# Fitting a nanobody to the acidic face of an MmcQ/YjbR protein

A binder that covers a carboxylate takes away its water and usually has to offer a charge or hydrogen bond in return. That was the problem posed by this target, an MmcQ/YjbR family DNA-binding protein from the Terrabacteria group. The site mixed acidic side chains with leucine and valine, so polar partners and greasy packing had to share a small area.

Target sequence: MSPSDRPSSPAVWARLRAICEALPGTTHKISHGELAWSVGEGRKARQFATTWDHHHDDRNGVLFAAPPGAQEQLVAGTPDHYFRPPYYGVRGWVGMYLDVADVDWDVVELHLGDAHQHTRG

Starting nanobody: QVQLQESGGGSVQAGGSLTLSCAASGYTKFISAMGWFRQAPGKENEGVAAIEVAGGDTTYADSVKGRFTISRDNAKDTVYLRMNSLKPEDTAIYYCASLRYFPKSGIEIFYWGQGTQVTVSS

Modelled complex:
Amino acid sequence: MSPSDRPSSPAVWARLRAICEALPGTTHKISHGELAWSVGEGRKARQFATTWDHHHDDRNGVLFAAPPGAQEQLVAGTPDHYFRPPYYGVRGWVGMYLDVADVDWDVVELHLGDAHQHTRG
Amino acid sequence: QVQLQESGGGSVQAGGSLTLSCAASGYTKFISAMGWFRQAPGKENEGVAAIEVAGGDTTYADSVKGRFTISRDNAKDTVYLRMNSLKPEDTAIYYCASLRYFPKSGIEIFYWGQGTQVTVSS
Repeated sequence: MSPSDRPSSPAVWARLRAICEALPGTTHKISHGELAWSVGEGRKARQFATTWDHHHDDRNGVLFAAPPGAQEQLVAGTPDHYFRPPYYGVRGWVGMYLDVADVDWDVVELHLGDAHQHTRG
Repeated sequence: QVQLQESGGGSVQAGGSLTLSCAASGYTKFISAMGWFRQAPGKENEGVAAIEVAGGDTTYADSVKGRFTISRDNAKDTVYLRMNSLKPEDTAIYYCASLRYFPKSGIEIFYWGQGTQVTVSS
């Protein structure tokens, strides 16, 4: 089975949206074909998450902002679930794969809530 | 991200008592347990005490059983470590920690406080 298969389900993306858009003050936009979520509006909006849809590696997931040290801990501890994304990774962001058979959505909710809180300050 | 703020550290003579507290704030959803670790000079981190959010079950290191008591204020996301009969070997930096455990995946995520110094003089 090839990782190049997208999560075949609009349900994965719908569930990401439901989690992100339930967080207070969240806005969204499409940027370079990816859905991106931010805290706030306009010039003061600060991005905390974005989709990772077949970007360079035929994998699907979500990228999220993280505090210092979290990227190293997650990627080293559970590399089957987490990766250091290009570009965003320089800022300490983390990627989580969602193209697996049994996504733990409580974990996704934790990370998105943490990213939102971290970004909101 | 959860923020953990420790307080209550300080200096006491052997046989004395101190109470440490740790308040969790920020995004506190999914915390399953909170507890304390300590690191003495030149030694590795050692788990001291932990309390589960669900049910309030507690665990203790053998070296502190009967002397230390961990408790939690459910309404405030705050844990306390009451330390009685303190000994010089209890001297350490005490770190609050929170655990998020996800049974479906088995993933554990720890977050750590900054630490508070406890010094016990003979």

All structures here were computed, and each change in binding reflects how a prediction model judged the interface, with nothing measured. Numbering runs sequentially along each chain instead of following an antibody scheme. Residues belong to the nanobody unless marked as the target's.

## Design 1

R100->Y/E108->Q/I109->L/F110->L reworked CDR3. R100 had rested on target L110, I109 on target L74, and F110 had grazed target Q73; E108 had no steady partner.

The set was predicted to improve binding greatly and became the best design so far. Of the new residues, only L109 made steady contact, with target H111. The unchanged Y111 now reached target L110 and D114, suggesting that the loop had settled differently, though no single replacement could be credited.

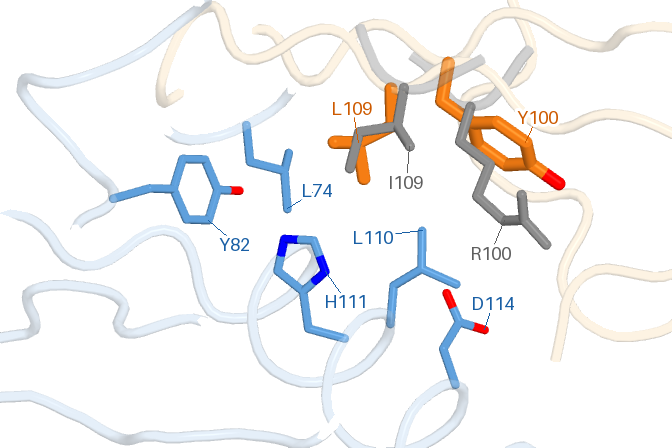
I109->L and R100->Y near target L74, L110 and H111, with old side chains gray, new ones orange and target residues blue. Here and below, any dashes link polar atoms that lie close in one sampled model; only those that persist from model to model count as bonds in the text.

## Design 2

Next came Y27->F/S105->T/I107->V/Y111->F. Y27 had touched target L110, and I107 target H81, Y82 and V107. S105 had hydrogen-bonded to target D104, and Y111 to target D114.

These conservative replacements were predicted to be severely damaging, leaving no reliable pose. Phenylalanine lacks the hydroxyl that Y111 could offer an acid, and valine fills less space than isoleucine; either might have mattered.

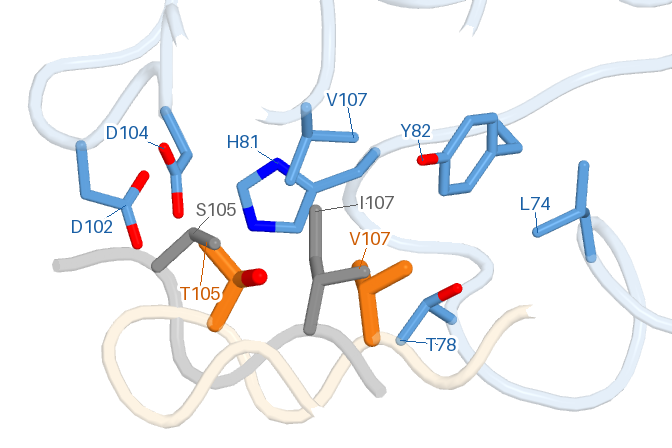
I107->V and S105->T beside target H81, Y82, D104 and V107.

## Design 3

Y27->H/K29->R/I107->L altered two CDR1 residues, Y27 on target L110 and K29 salt-bridged to target D106, along with I107 on the target's H81, Y82 and V107.

Predicted binding fell sharply. H27 and R29 kept their partners, but the pose shifted, L107 found no steady contact, and L109 left target H111. Isoleucine's branching may have fitted that patch better than leucine's.

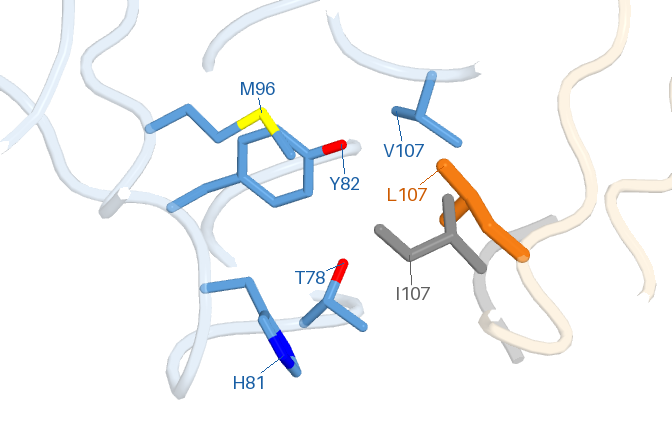
I107->L with target H81, Y82 and V107.

## Design 4

In F30->N/K104->R/Q108->R, the outgoing F30 had lain against target D106, K104 had formed a salt bridge with target D102, and Q108 had been free.

The combination was predicted to be tolerated, without gain, and was not kept. N30 and R108 made no steady contact, while R104 lay against target D102 and D104 without the salt bridge. Neither that bridge nor the ring at 30 seemed indispensable here.

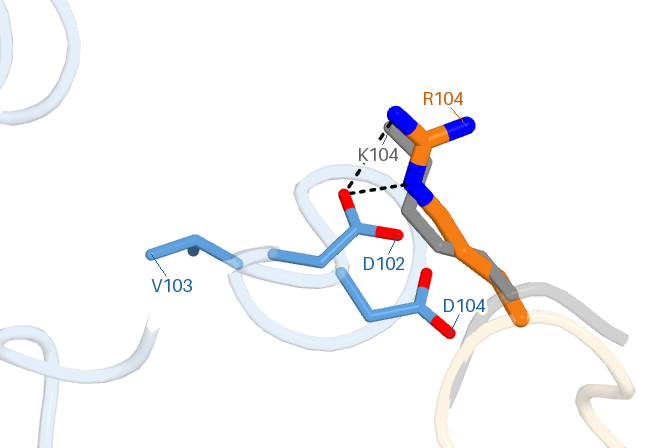
K104->R alongside target D102, V103 and D104.

## Design 5

F30->W/L109->E/Y111->L replaced the side chains touching target D106, H111 and D114, respectively.

A heavy loss of binding was predicted, and the model could not place the nanobody with confidence. Glutamate brought negative charge toward an acidic surface, and leucine could not hydrogen-bond to target D114, both plausible costs.

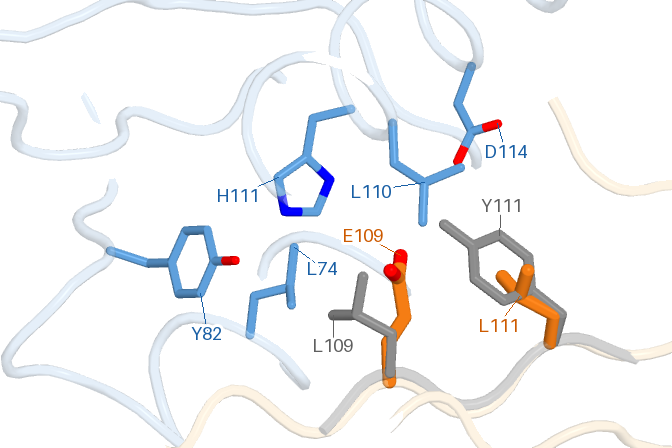
L109->E and Y111->L, overlaid on the earlier pose, near target H111 and D114.

## Design 6

K104->Q/S105->V/I107->V/Y111->N changed the polar partners of target D102, D104 and D114, plus the isoleucine against target H81, Y82 and V107.

This was predicted to impair binding badly, with no dependable pose. Losing a positive charge and the serine hydroxyl while shortening two other side chains probably left the target's acids poorly matched.

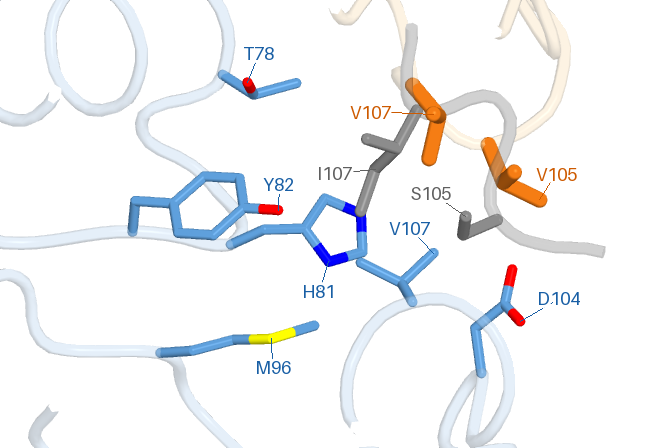
S105->V and I107->V, overlaid on the earlier pose, near target H81, D104 and V107.

## Design 7

K29->Y/K104->H/S105->K exchanged the lysines paired with target D106 and D102, and the serine bonded to target D104.

The prediction was for much weaker binding, and the pose was uncertain. Tyrosine and a mostly neutral histidine would be poor substitutes in salt bridges, and the new lysine may have been too long for serine's place.

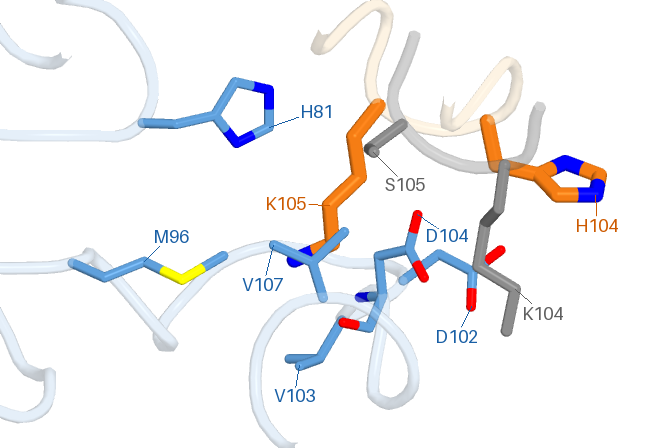
K104->H and S105->K, overlaid on the earlier pose, by target D102 and D104.

## Design 8

F30->Y/G55->S/Y101->K touched all three CDRs. F30 had leaned on target D106, while G55 and Y101 had no steady partners.

The trio was predicted to be advantageous and was carried forward as the best design so far. Y30 only brushed target D106, S55 and K101 made no steady contact, and Y111 lost its packing on target L110. The contacts did not explain the gain, although added positive charge might have suited the acidic site.

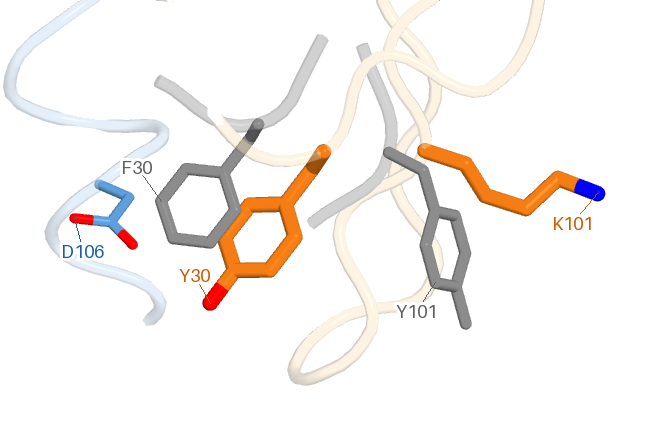
F30->Y and Y101->K, shown with target D106.

## Design 9

Y100->R/K104->R/L109->I restored two starting residues and swapped the lysine paired with target D102. Y100 had lacked a steady partner, and L109 had packed against target H111.

The model predicted a steep drop in binding and gave no trustworthy pose. Since R104 had been tolerated in design 4, the reversions were the likelier cause.

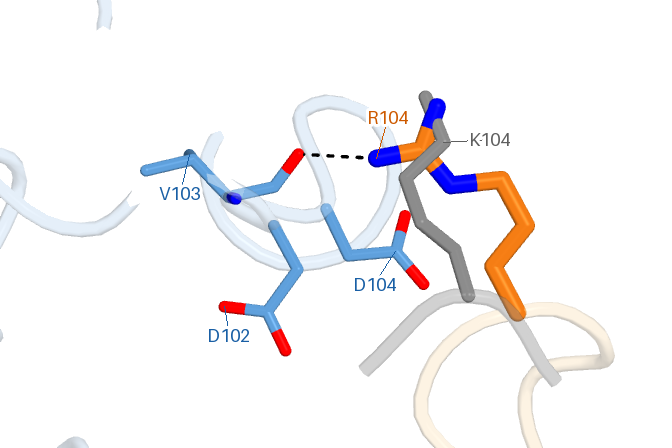
K104->R next to target D102, V103 and D104.

## Design 10

With Y30->M/F102->L/Y111->N, three rings were exchanged. Y30 had skimmed target D106, F102 had covered target D106, V107 and L110, and Y111 had bonded to target D114.

The result was predicted to be highly damaging, with no settled pose. Leucine may have covered less of the hydrophobic patch, and asparagine may have fallen short of target D114.

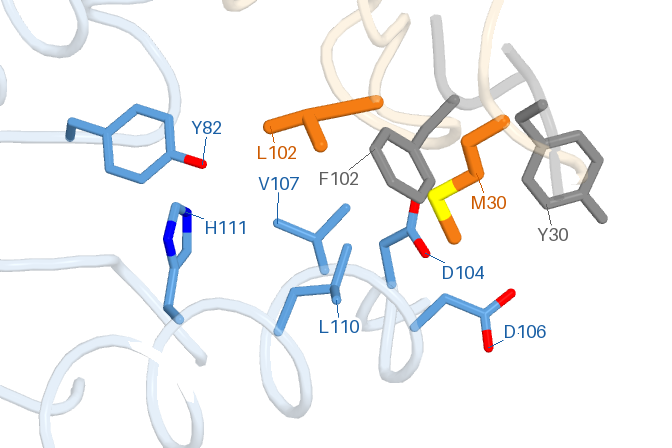
F102->L and Y30->M, overlaid on the earlier pose, near target D106, V107 and L110.

## Design 11

Y100->R/K101->D/Q108->E/L109->I changed three residues without steady contacts, plus the leucine on target H111.

Binding was predicted to suffer greatly, and no clear pose emerged. The reversions from design 9 were present again, and the two new carboxylates may also have been repelled by the target.

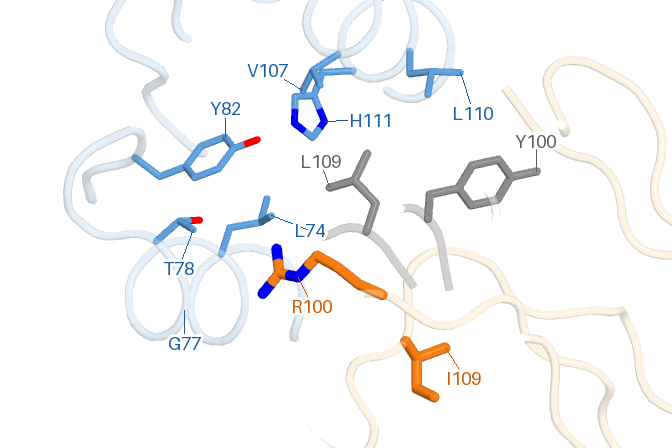
Y100->R and L109->I, overlaid on the earlier pose, near target L74, L110 and H111.

## Design 12

Y27->H/Y30->M/K104->R/L109->E involved the residues at target L110, D106, D102 and H111, respectively.

The set was predicted to impair binding severely and could not be positioned reliably. As in design 5, a carboxylate replaced a packing leucine, a possible culprit, though H27 and M30 had also appeared in weaker designs.

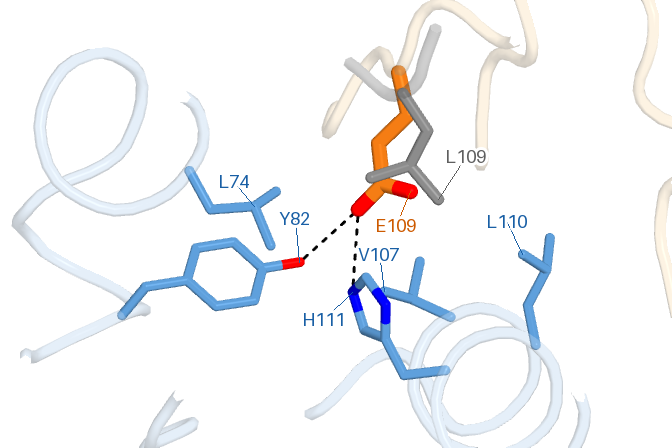
L109->E among target L74, Y82, L110 and H111.

## Design 13

Y100->R/Q108->F/L109->I/L110->F returned three positions to their starting residues and put a ring at 108. Of the outgoing side chains, only L109 had a steady partner, target H111.

Predicted binding was far poorer. R100 packed on target L110 and gained a salt bridge to target D114, yet I109 merely grazed the target, as did F110, and F108 stayed free. Looser packing at 109 may have outweighed the bridge, but R100 and I109 always appeared together, so their effects could not be separated.

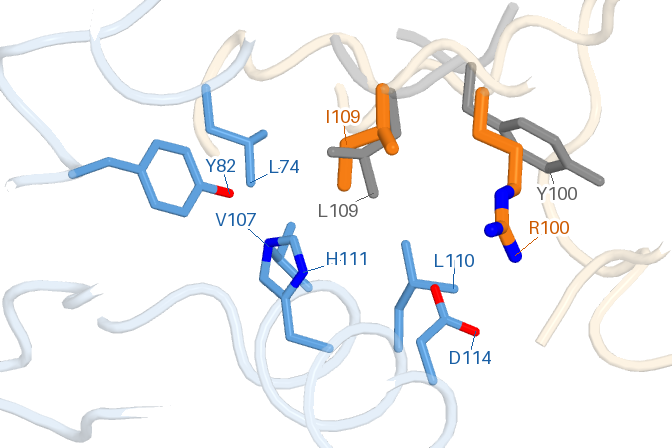
L109->I and Y100->R with target L110, H111 and D114.

## Design 14

Y27->K/Y30->P/I107->M/L109->Y replaced the CDR1 tyrosines at target L110 and D106, and the CDR3 residues against target H81, Y82, V107 and H111.

These replacements were predicted to do major damage, leaving the pose unresolved. Proline could have distorted CDR1, while methionine and tyrosine may have fitted poorly where branched side chains had sat.

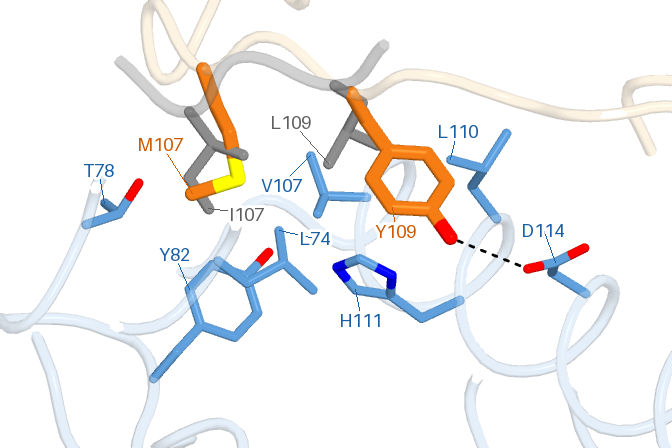
I107->M and L109->Y near target Y82, V107 and H111.

## Design 15

Y27->F/F102->Y/I107->T/L109->V adjusted the residues packed along target V107, L110 and H111.

A large loss of affinity was predicted, without a convincing pose. Threonine and valine both removed hydrophobic bulk, which probably loosened the fit, though the two ring changes could have contributed.

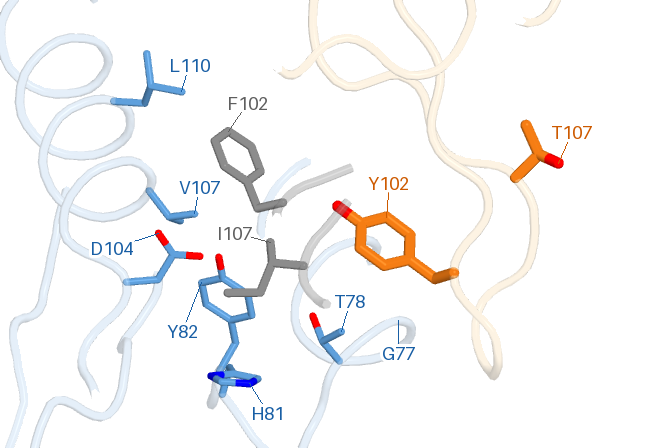
F102->Y and I107->T, overlaid on the earlier pose, by target Y82, V107 and L110.

## Design 16

Y30->Q/F102->Q/S105->D/Y111->R introduced polar and charged groups. Y30 had grazed target D106, F102 had covered target D106, V107 and L110, S105 had bonded to target H81 and D104, and Y111 to target D114.

Binding was predicted to stay about level, so the best design so far stood. In a shifted pose, Q102 hydrogen-bonded to target D104, R111 salt-bridged to target D114, and framework F37 reached target P67 and P68. These gains perhaps offset the lost packing and the like charges of D105 and target D104. Q30 had no steady partner.

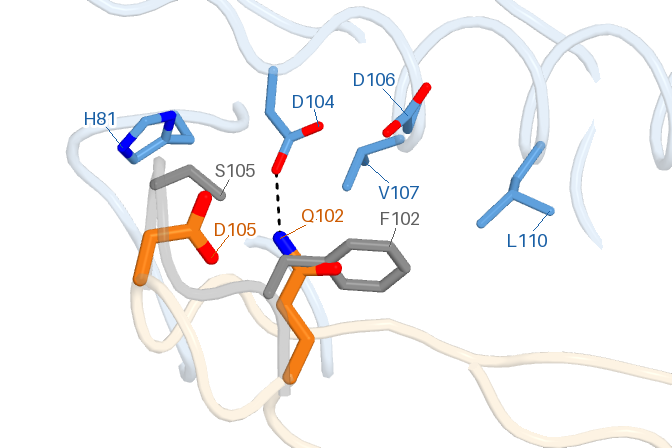
F102->Q and S105->D around target H81, D104 and V107.

## Design 17

F102->L/L109->G/Y111->L trimmed the side chains on the target's V107 and L110 patch, H111 and D114, respectively.

The trimming was predicted to weaken binding drastically, and the pose was in doubt. Unlike design 16, it offered no new polar partners for the contacts it gave up, a likely reason for the difference.

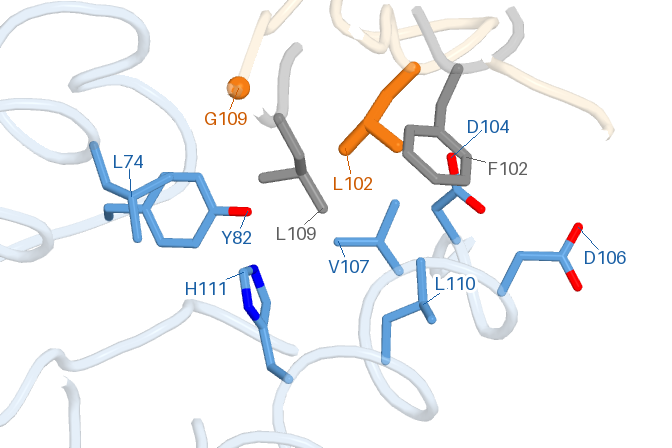
F102->L and L109->G, overlaid on the earlier pose, near target V107, L110 and H111.

## Design 18

Y27->S/K104->H/G106->H changed the tyrosine on target L110, the lysine paired with target D102, and a glycine with no steady contact.

The outcome was a marked decline in predicted binding. S27 and H104 only just reached their former partners, H106 found none, and S105 lost hydrogen bonds to target D104. New contacts from Y30 and Y100 did not compensate. Replacing the flexible glycine may have strained the loop.

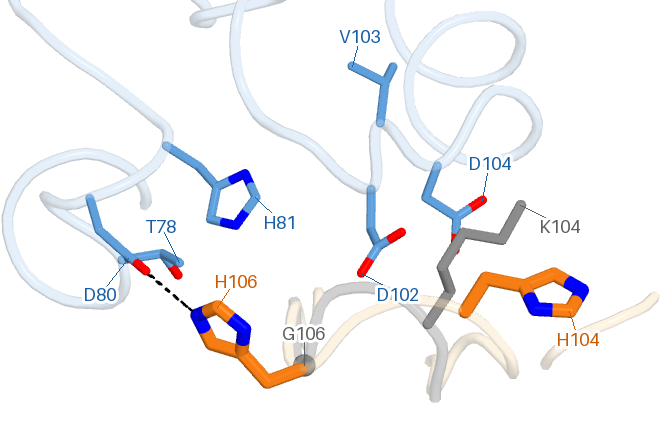
K104->H and G106->H beside target H81, D102 and D104.

## What this target wants

Design 8 was the best overall, predicted to bind far better than the start through a confidently modelled interface. It carried F30->Y/G55->S/R100->Y/Y101->K/E108->Q/I109->L/F110->L.

Final nanobody: QVQLQESGGGSVQAGGSLTLSCAASGYTKYISAMGWFRQAPGKENEGVAAIEVASGDTTYADSVKGRFTISRDNAKDTVYLRMNSLKPEDTAIYYCASLYKFPKSGIQLLYWGQGTQVTVSS

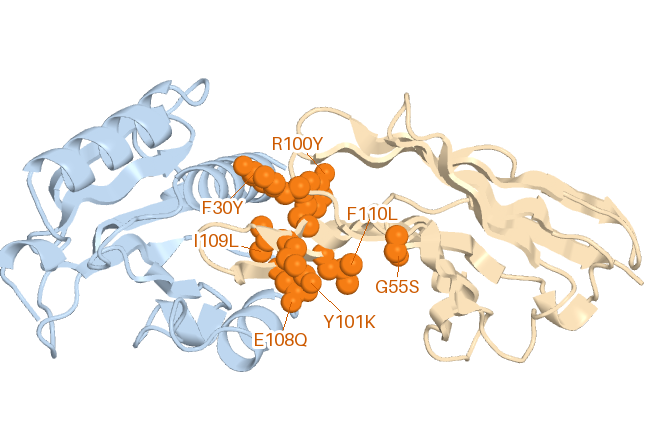
The whole final complex, with the target pale blue, the nanobody pale orange and side chains that differ from the start as orange spheres.

Because replacements always came in groups, the preferences at individual positions are inferences. The predictions favored hydrophobic packing flanked by partners for the acids. Y27 and F102 covered target L110, I107 fitted target H81, Y82 and V107, and L109 met target H111. Every design that altered Y27, I107 or L109 was predicted to bind much worse.

Around that core, the predictions favored positive side chains at 29 and 104 for target D106 and D102, a small hydroxyl at 105 for target D104, and a long hydrogen-bond donor at 111 for target D114, which framework Q1 also bonded. Position 30 was more forgiving, and polar substitutes at 102, 105 and 111 were tolerated together in a shifted pose. The predictions argued against shrinking or reshaping the branched residues at 107 and 109, placing an acid at 109, pairing R100 with I109, or stripping the target's carboxylates of partners without supplying new ones.